Edits to a minibinder against a fungal thioesterase domain

The target is a thioesterase/thiol ester dehydrase-isomerase from Pezizomycotina.

Target sequence: MGGLHGGAVALIFDITTSTAIIALSQPGFWDAGHVSRNLNCTYLRPVVEGQKILVESEVVTLGKRMAMTRAVIKTEDGKVCCTCEHGKVAVGGPGM

Starting binder, the first baseline: GEEEEEEKASPSIRLIFEFFVNGKDVTPMPFRIVRVKGRSEEDDEEFLKKLKKKLKKFLKKLLKKAKKKKRKDLSDIVEAFIKAIKKLS

Here is the predicted structure of the unmutated complex.
């Protein structure tokens, strides 16, 4: 049975949640790069080949240095396959 | 705190990406941006233009990393996102 392996799912989540932050970035605000603090995936159903999937991502909180995002992969008929919580830290220049 | 009452809501955005799952790969599909709350001031056309530029830069770096590691399964995924961005409107 074919489908997306866990690494592919994690990459899709990394990109889609990071995209949500990038969409909200401004000069001086999340525009100099950001790194993952955590990327937690929950695999509930296999993402089986031969179907369309939807990946929905959103920013949950977006502070000056810390953000929490989440995302979900669903089948077209609404069944949840995988979920993700992705915490990120803005790169604002050297810390200490 | 008591200051949450206004909730003039920090800007927020929700994205919906669509893919067709093709074995180990995904086929590029259009994706769309769904705004739940957001910037009321910026022109949508200008917003999308800036977003495309920023995302292209981000994804190009990821693509280089995936190709360097000879992970075709991952580079195909990144290329699917790059193609989806070109169709973002």
């Amino acid at each position: 049975m074919g489908g997306l392996h866990g690494g592919a799912v994690a990459l899709i989540f990394d990109i889609t949640t990071s995209t949500a932050i990038i969409a909200l970035s401004q000069p001086g605000f999340w525009d100099a790069g950001h790194v993952s603090r955590n990327l937690n995936c929950t695999y509930l159903r296999p993402v089986v080949e031969g179907q369309k999937i939807l990946v929905e991502s959103e920013v949950v909180t977006l502070g000056k240095r810390m953000a929490m995002t989440r995302a979900v992969i669903k089948t077209e008929d609404g069944k949840v396959c995988c979920t993700c919580e992705h915490g990120k830290v803005a790169v604002g220049g050297p810390g200490m | 705190g008591e200051e949450e009452e206004e909730e003039k809501a920090s800007p927020s955005i929700r994205l919906i990406f669509e893919f067709f799952v093709n074995g180990k790969d995904v086929t590029p599909m259009p994706f769309r941006i769904v705004r739940v709350k957001g910037r009321s001031e910026e022109d949508d056309e200008e917003f999308l233009k800036k977003l495309k530029k920023k995302l292209k830069k981000f994804l190009k770096k990821l693509l280089k990393k995936a190709k360097k590691k000879k992970r075709k399964d991952l580079s195909d995924i990144v290329e699917a996102f790059i193609k989806a961005i070109k169709k973002l409107s």

Every structure and every outcome described here comes from a computer prediction, not from a laboratory measurement.

What happens if the binder's L15 becomes alanine and its L51 becomes glutamate, L15A with L51E? L15, on the first strand, packs against target T19 and A20 and shares backbone hydrogen bonds with S57; L51, on the first helix, packs on I22 and A23. The pair is predicted to be badly damaging, so the baseline stays as it is. A15 keeps only the backbone pairing, and E51 has no steady contact. A likely reason is that alanine is too small to fill the space, while glutamate brings a charge to a greasy patch.

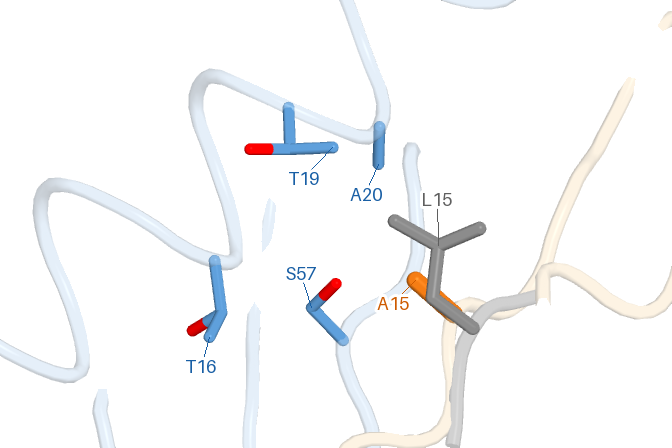
L15A in orange over the old leucine in gray, with target residues T16, T19, A20 and S57 in blue. Dashes in these pictures mark polar contacts in a single prediction; the description keeps to bonds found in a majority of the models.

Can an aromatic ring replace a charge at the edge of the strand? This step pairs R14F with F47G. R14 only grazes the target's S57 and E58, while F47, on the first helix, packs on A23. The double edit ranks worse and is dropped. F14 does pack on E58, but G47 touches nothing steadily, and I16 loses its contact with E56. Perhaps the new ring, beside an acidic residue, doesn't repay the loss of the old one.

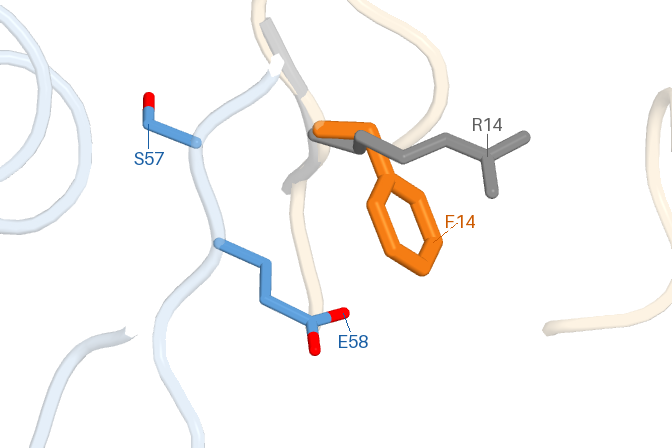
R14F, with target residues S57 and E58.

How much does the shape of a greasy side chain matter? Take I13L with F19H, both on the first strand. I13 packs on A20 and L24 of the target; F19 packs on I53 and V55 and pairs with I53 through the backbone. Predicted affinity decreases, and neither edit is kept. L13 holds L24 but not A20, and H19 holds I53 but not V55. Histidine is more polar than phenylalanine, which probably suits these aliphatic neighbors less well, though the step can't separate the two edits.

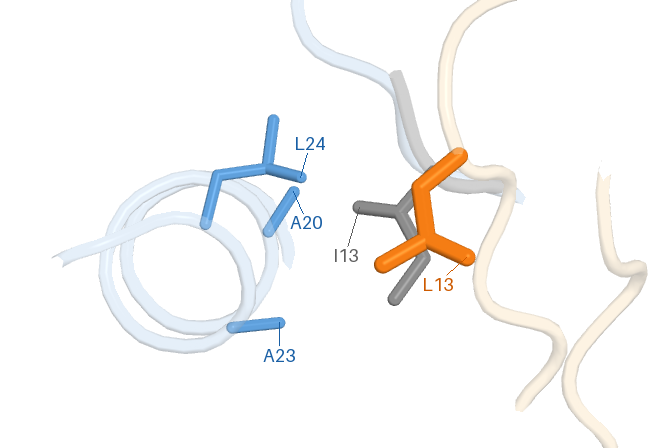
I13L, with target residues A20, A23 and L24.

What if L15 keeps its size but changes its branching? The edits are L15I and S40A, the second in a loop where S40 has no steady contact. L15 still starts from its packing on T19 and A20 and its pairing with S57. The score hardly moves, and the baseline is unchanged. I15 makes all the same contacts, and A40 makes none, as before. Isoleucine is as greasy as leucine, which may be why the swap is tolerated.

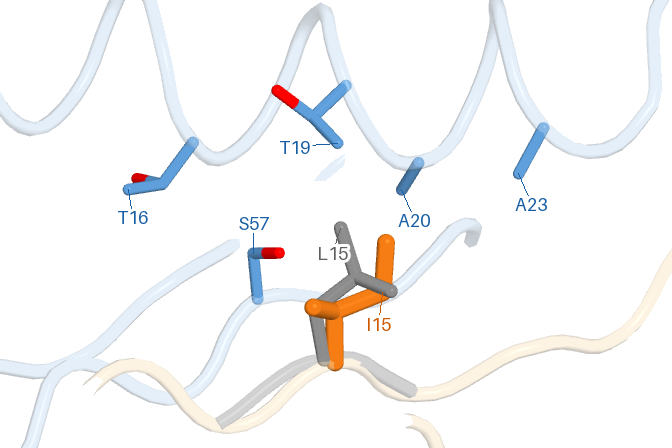
L15I, with target residues T16, T19, A20, A23 and S57.

Does I16 need to be greasy? Here I16N comes with R39A. I16 packs on the target's E56, and R39, in a loop, touches nothing steadily. The result is level with the baseline, which stays. N16 only brushes V55 and E56, and A39 remains without contact. Since E56 is itself charged, a greasy partner there probably earns little.

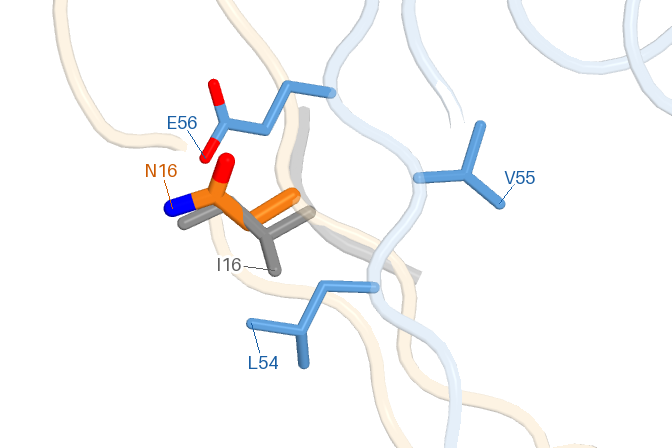
I16N, with target residues L54, V55 and E56.

Will a slightly smaller side chain do at position 15? This step tries L15V with L59I. L15 has the contacts already described, and L59, on the first helix, packs on the target's I15. The pair is predicted to be tolerated, with no real change, and isn't carried forward. V15 and I59 keep every contact of the residues they replace, and F58 gains one with I15. All of these side chains are aliphatic, which likely explains the even result.

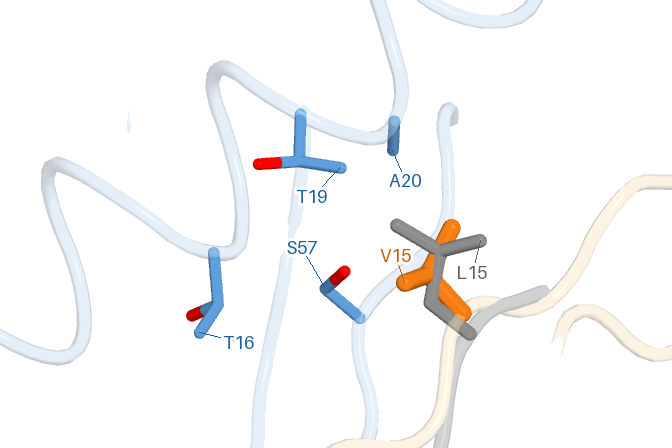
L15V, with target residues T16, T19, A20 and S57.

And a polar ring at position 15? The edits are L15H and D25F; D25, on the second strand, barely reaches the target's L4. This version is inferior by the score, so the baseline stands. H15 still packs on T19 and A20 and keeps its pairing with S57, but F25 finds no steady contact. Elsewhere I13 loses A20, I16 loses E56 and V21 loses L4. Histidine's polarity may fit poorly where leucine sat, but the contacts alone don't settle it.

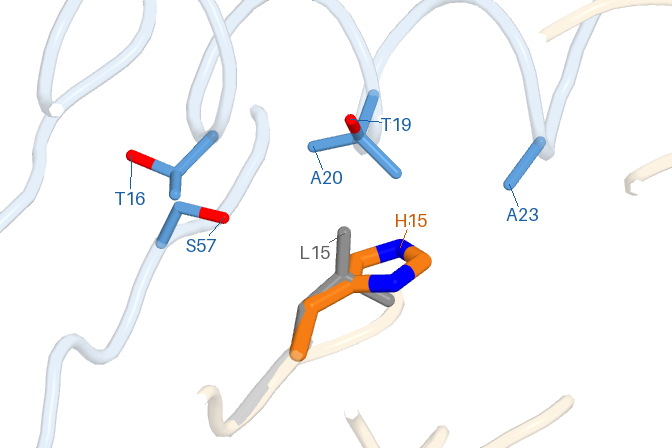
L15H, with target residues T16, T19, A20, A23 and S57.

Can the helix take a much larger ring? Consider L55W with F81V. L55, on the first helix, packs on T19 and I22; F81, on the second, packs on I12, I15 and T16. Predicted affinity falls heavily, and both edits are discarded. W55 gains a hydrogen bond to T19 but loses I22, while V81 has no steady contact left. Valine is probably too small to replace phenylalanine, and tryptophan's bulk may add to the trouble.

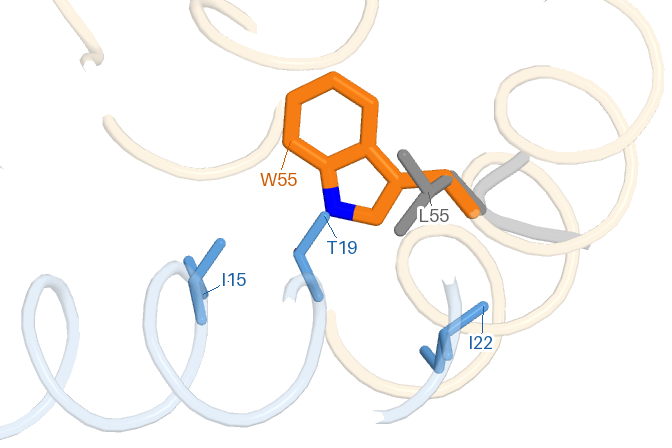
L55W, with target residues I15, T19 and I22.

Is the ring of F20 needed at the strand's edge? F20L is tried with D73S. F20 packs on the target's G50 and Q51, and D73, on the second helix, hydrogen-bonds to H5. The step ranks worse, and the baseline is kept. L20 holds only G50, and S73 has no steady contact. The loss of an acidic partner for H5 is a plausible cause, as is the smaller side chain at 20; the step doesn't tell them apart.

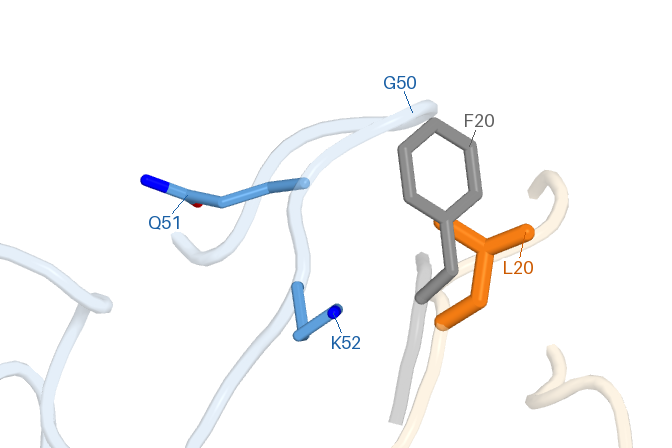
F20L, with target residues G50, Q51 and K52.

Can a flexible chain stand in for F17? This step joins F17M to L55Y. F17, on the first strand, packs on T16 and T19 and pairs with V55 through the backbone; L55 has its usual contacts with T19 and I22. The prediction is strongly damaging, and nothing is carried forward. M17 keeps all of F17's contacts, whereas Y55 trades I22 for I15, and K54 loses its bond to the backbone of I22. The suspicion falls on tyrosine, whose hydroxyl is polar and whose ring is larger than leucine, but this is only an inference.

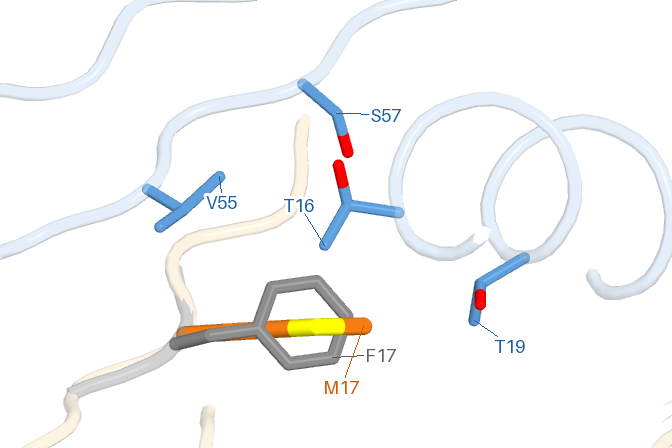
F17M, with target residues T16, T19, V55 and S57.

Does F58 have to be aromatic? The edits are S12T and F58L. S12 barely meets the target's L24, and F58, on the first helix, packs on S18 and I22. There is no meaningful change in rank, so the baseline remains. T12 brushes L24, V59 and V60, and L58 keeps I22 but gives up S18. Leucine is still greasy, which is probably enough beside I22.

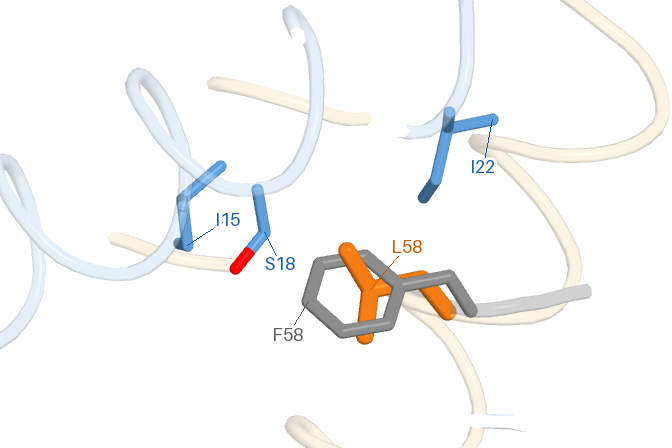
F58L, with target residues I15, S18 and I22.

What about a bigger ring at position 17? F17W is paired with L74I. F17 has the contacts given above, and L74, on the second helix, packs on the target's L11. The outcome is a draw with the baseline, which isn't replaced. W17 and I74 keep all the contacts of the old residues, although F19, L51 and L59 each lose one nearby. Both swaps preserve the character of the side chain, aromatic for aromatic and aliphatic for aliphatic, which may be why they pass.

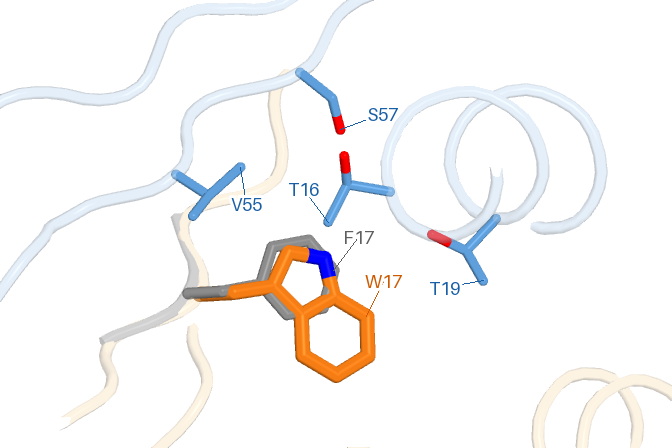
F17W, with target residues T16, T19, V55 and S57.

Could a small polar residue serve at position 15? Here L15S meets D25W. L15 packs on T19 and A20, and D25 barely reaches L4. Predicted affinity drops, and the baseline holds. S15 keeps its backbone pairing with S57 but no packing, and W25 still barely reaches L4. Serine is probably too small and too polar to do leucine's work.

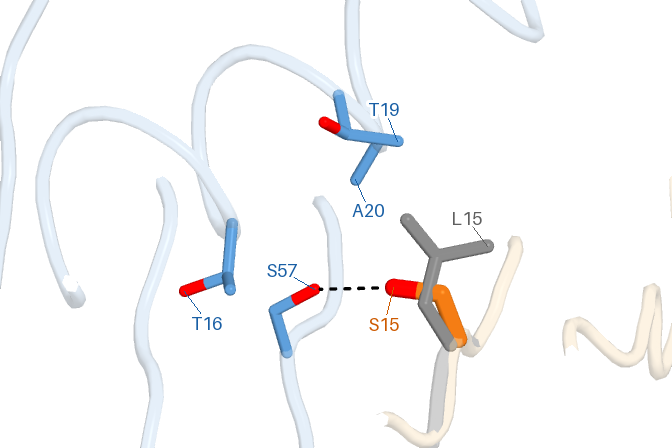
L15S, with target residues T16, T19, A20 and S57.

What if two neighbors on the strand both become isoleucine, L15I with F19I? L15 packs on T19 and A20, and F19 on I53 and V55; both pair with the target through the backbone. The double edit is predicted to be advantageous, and both changes enter the baseline. I15 keeps its contacts. I19 keeps I53 but not V55, which F17 now picks up, and V78 gains L11. Since L15I made no difference alongside S40A, F19I may supply much of the gain, perhaps because a compact aliphatic chain suits I53.

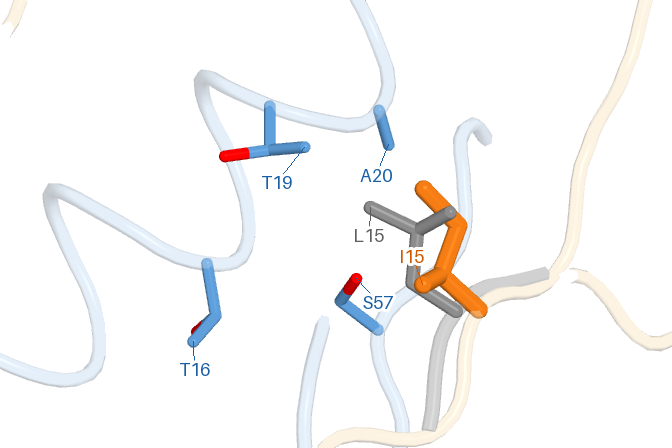
L15I beside F19I, with target residues T16, T19, A20 and S57.

Can the second helix accept polar groups? On the new baseline, the edits are I77R and F81Y. I77 packs on A8 and L11, and F81 on I12, I15 and T16. The pair ranks far worse, so the baseline keeps I77 and F81. R77 holds only L11. Y81 gains hydrogen bonds to T19 and to the backbone of I15, yet the whole pose shifts, and P11 and F31 lose their contacts. A charged arginine is probably unwelcome beside A8 and L11.

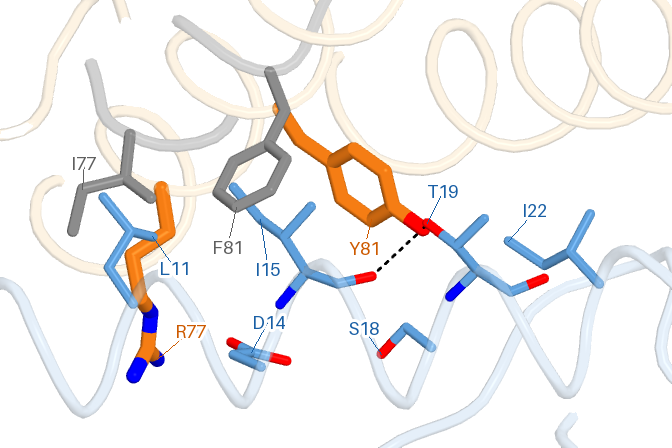
F81Y and I77R, the old binder laid onto the new pose, with target residues L11, D14, I15, S18, T19 and I22.

And two histidines near the start of the strand, P11H with R14H? In the baseline, P11 packs on L24 and L62, and R14 packs on E58. This version is superior by the score, and both edits are adopted. H11 now packs on F29 and L62, and H14 both packs on and hydrogen-bonds to E58. An aromatic ring near F29 and a polar partner for acidic E58 are both plausible sources of the gain, but the step doesn't divide the credit.

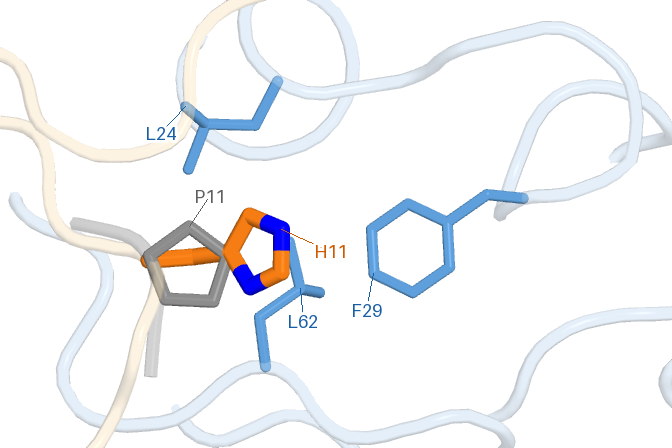
P11H, with target residues L24, F29 and L62.

That last version is the overall best. It carries L15I, F19I, P11H and R14H, and is predicted to rank far better than the starting design.

Final binder: GEEEEEEKASHSIHIIFEIFVNGKDVTPMPFRIVRVKGRSEEDDEEFLKKLKKKLKKFLKKLLKKAKKKKRKDLSDIVEAFIKAIKKLS

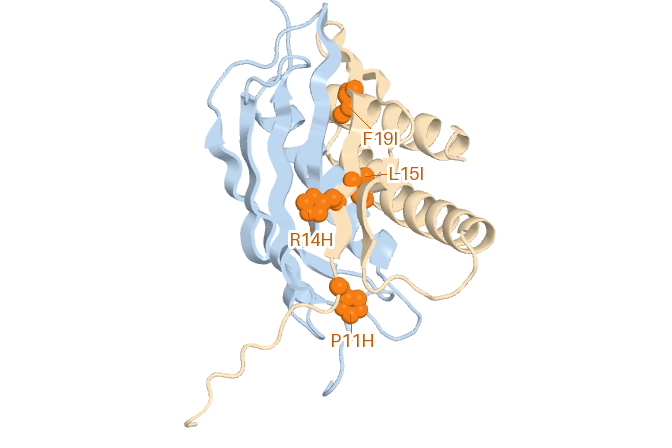
The whole final complex, target in pale blue and binder in pale orange, with the side chains that differ from the start as orange spheres.

So what does this target want from a binder? The predictions favor a greasy first strand whose backbone pairs with the target's strand from G50 to V59. At position 15 they favor a branched or straight aliphatic chain: leucine, isoleucine and valine all hold up, while alanine, serine and histidine appear only in steps that rank worse. Position 17 tolerates phenylalanine or tryptophan; methionine was tried only beside a suspect partner. At 19, isoleucine looks better than phenylalanine, and histidine is doubtful.

On the first helix, leucine at 51 and 55 is the safer choice, since a charge at 51 and large rings at 55 each came with heavy predicted losses. F47 is probably worth keeping. On the second helix, the predictions favor I77 and F81, and D73 as a partner for H5. Near the strand's start, histidines at 11 and 14 look useful together, facing F29 and E58. Positions 16 and 58 seem more forgiving.

What is best avoided is a small, polar or charged side chain where the target offers T19, A20, I22, A23 or L11. A new hydrogen bond there did not rescue W55 or Y81. Because the edits came in pairs, each of these lessons is a lead to test singly, not a settled rule.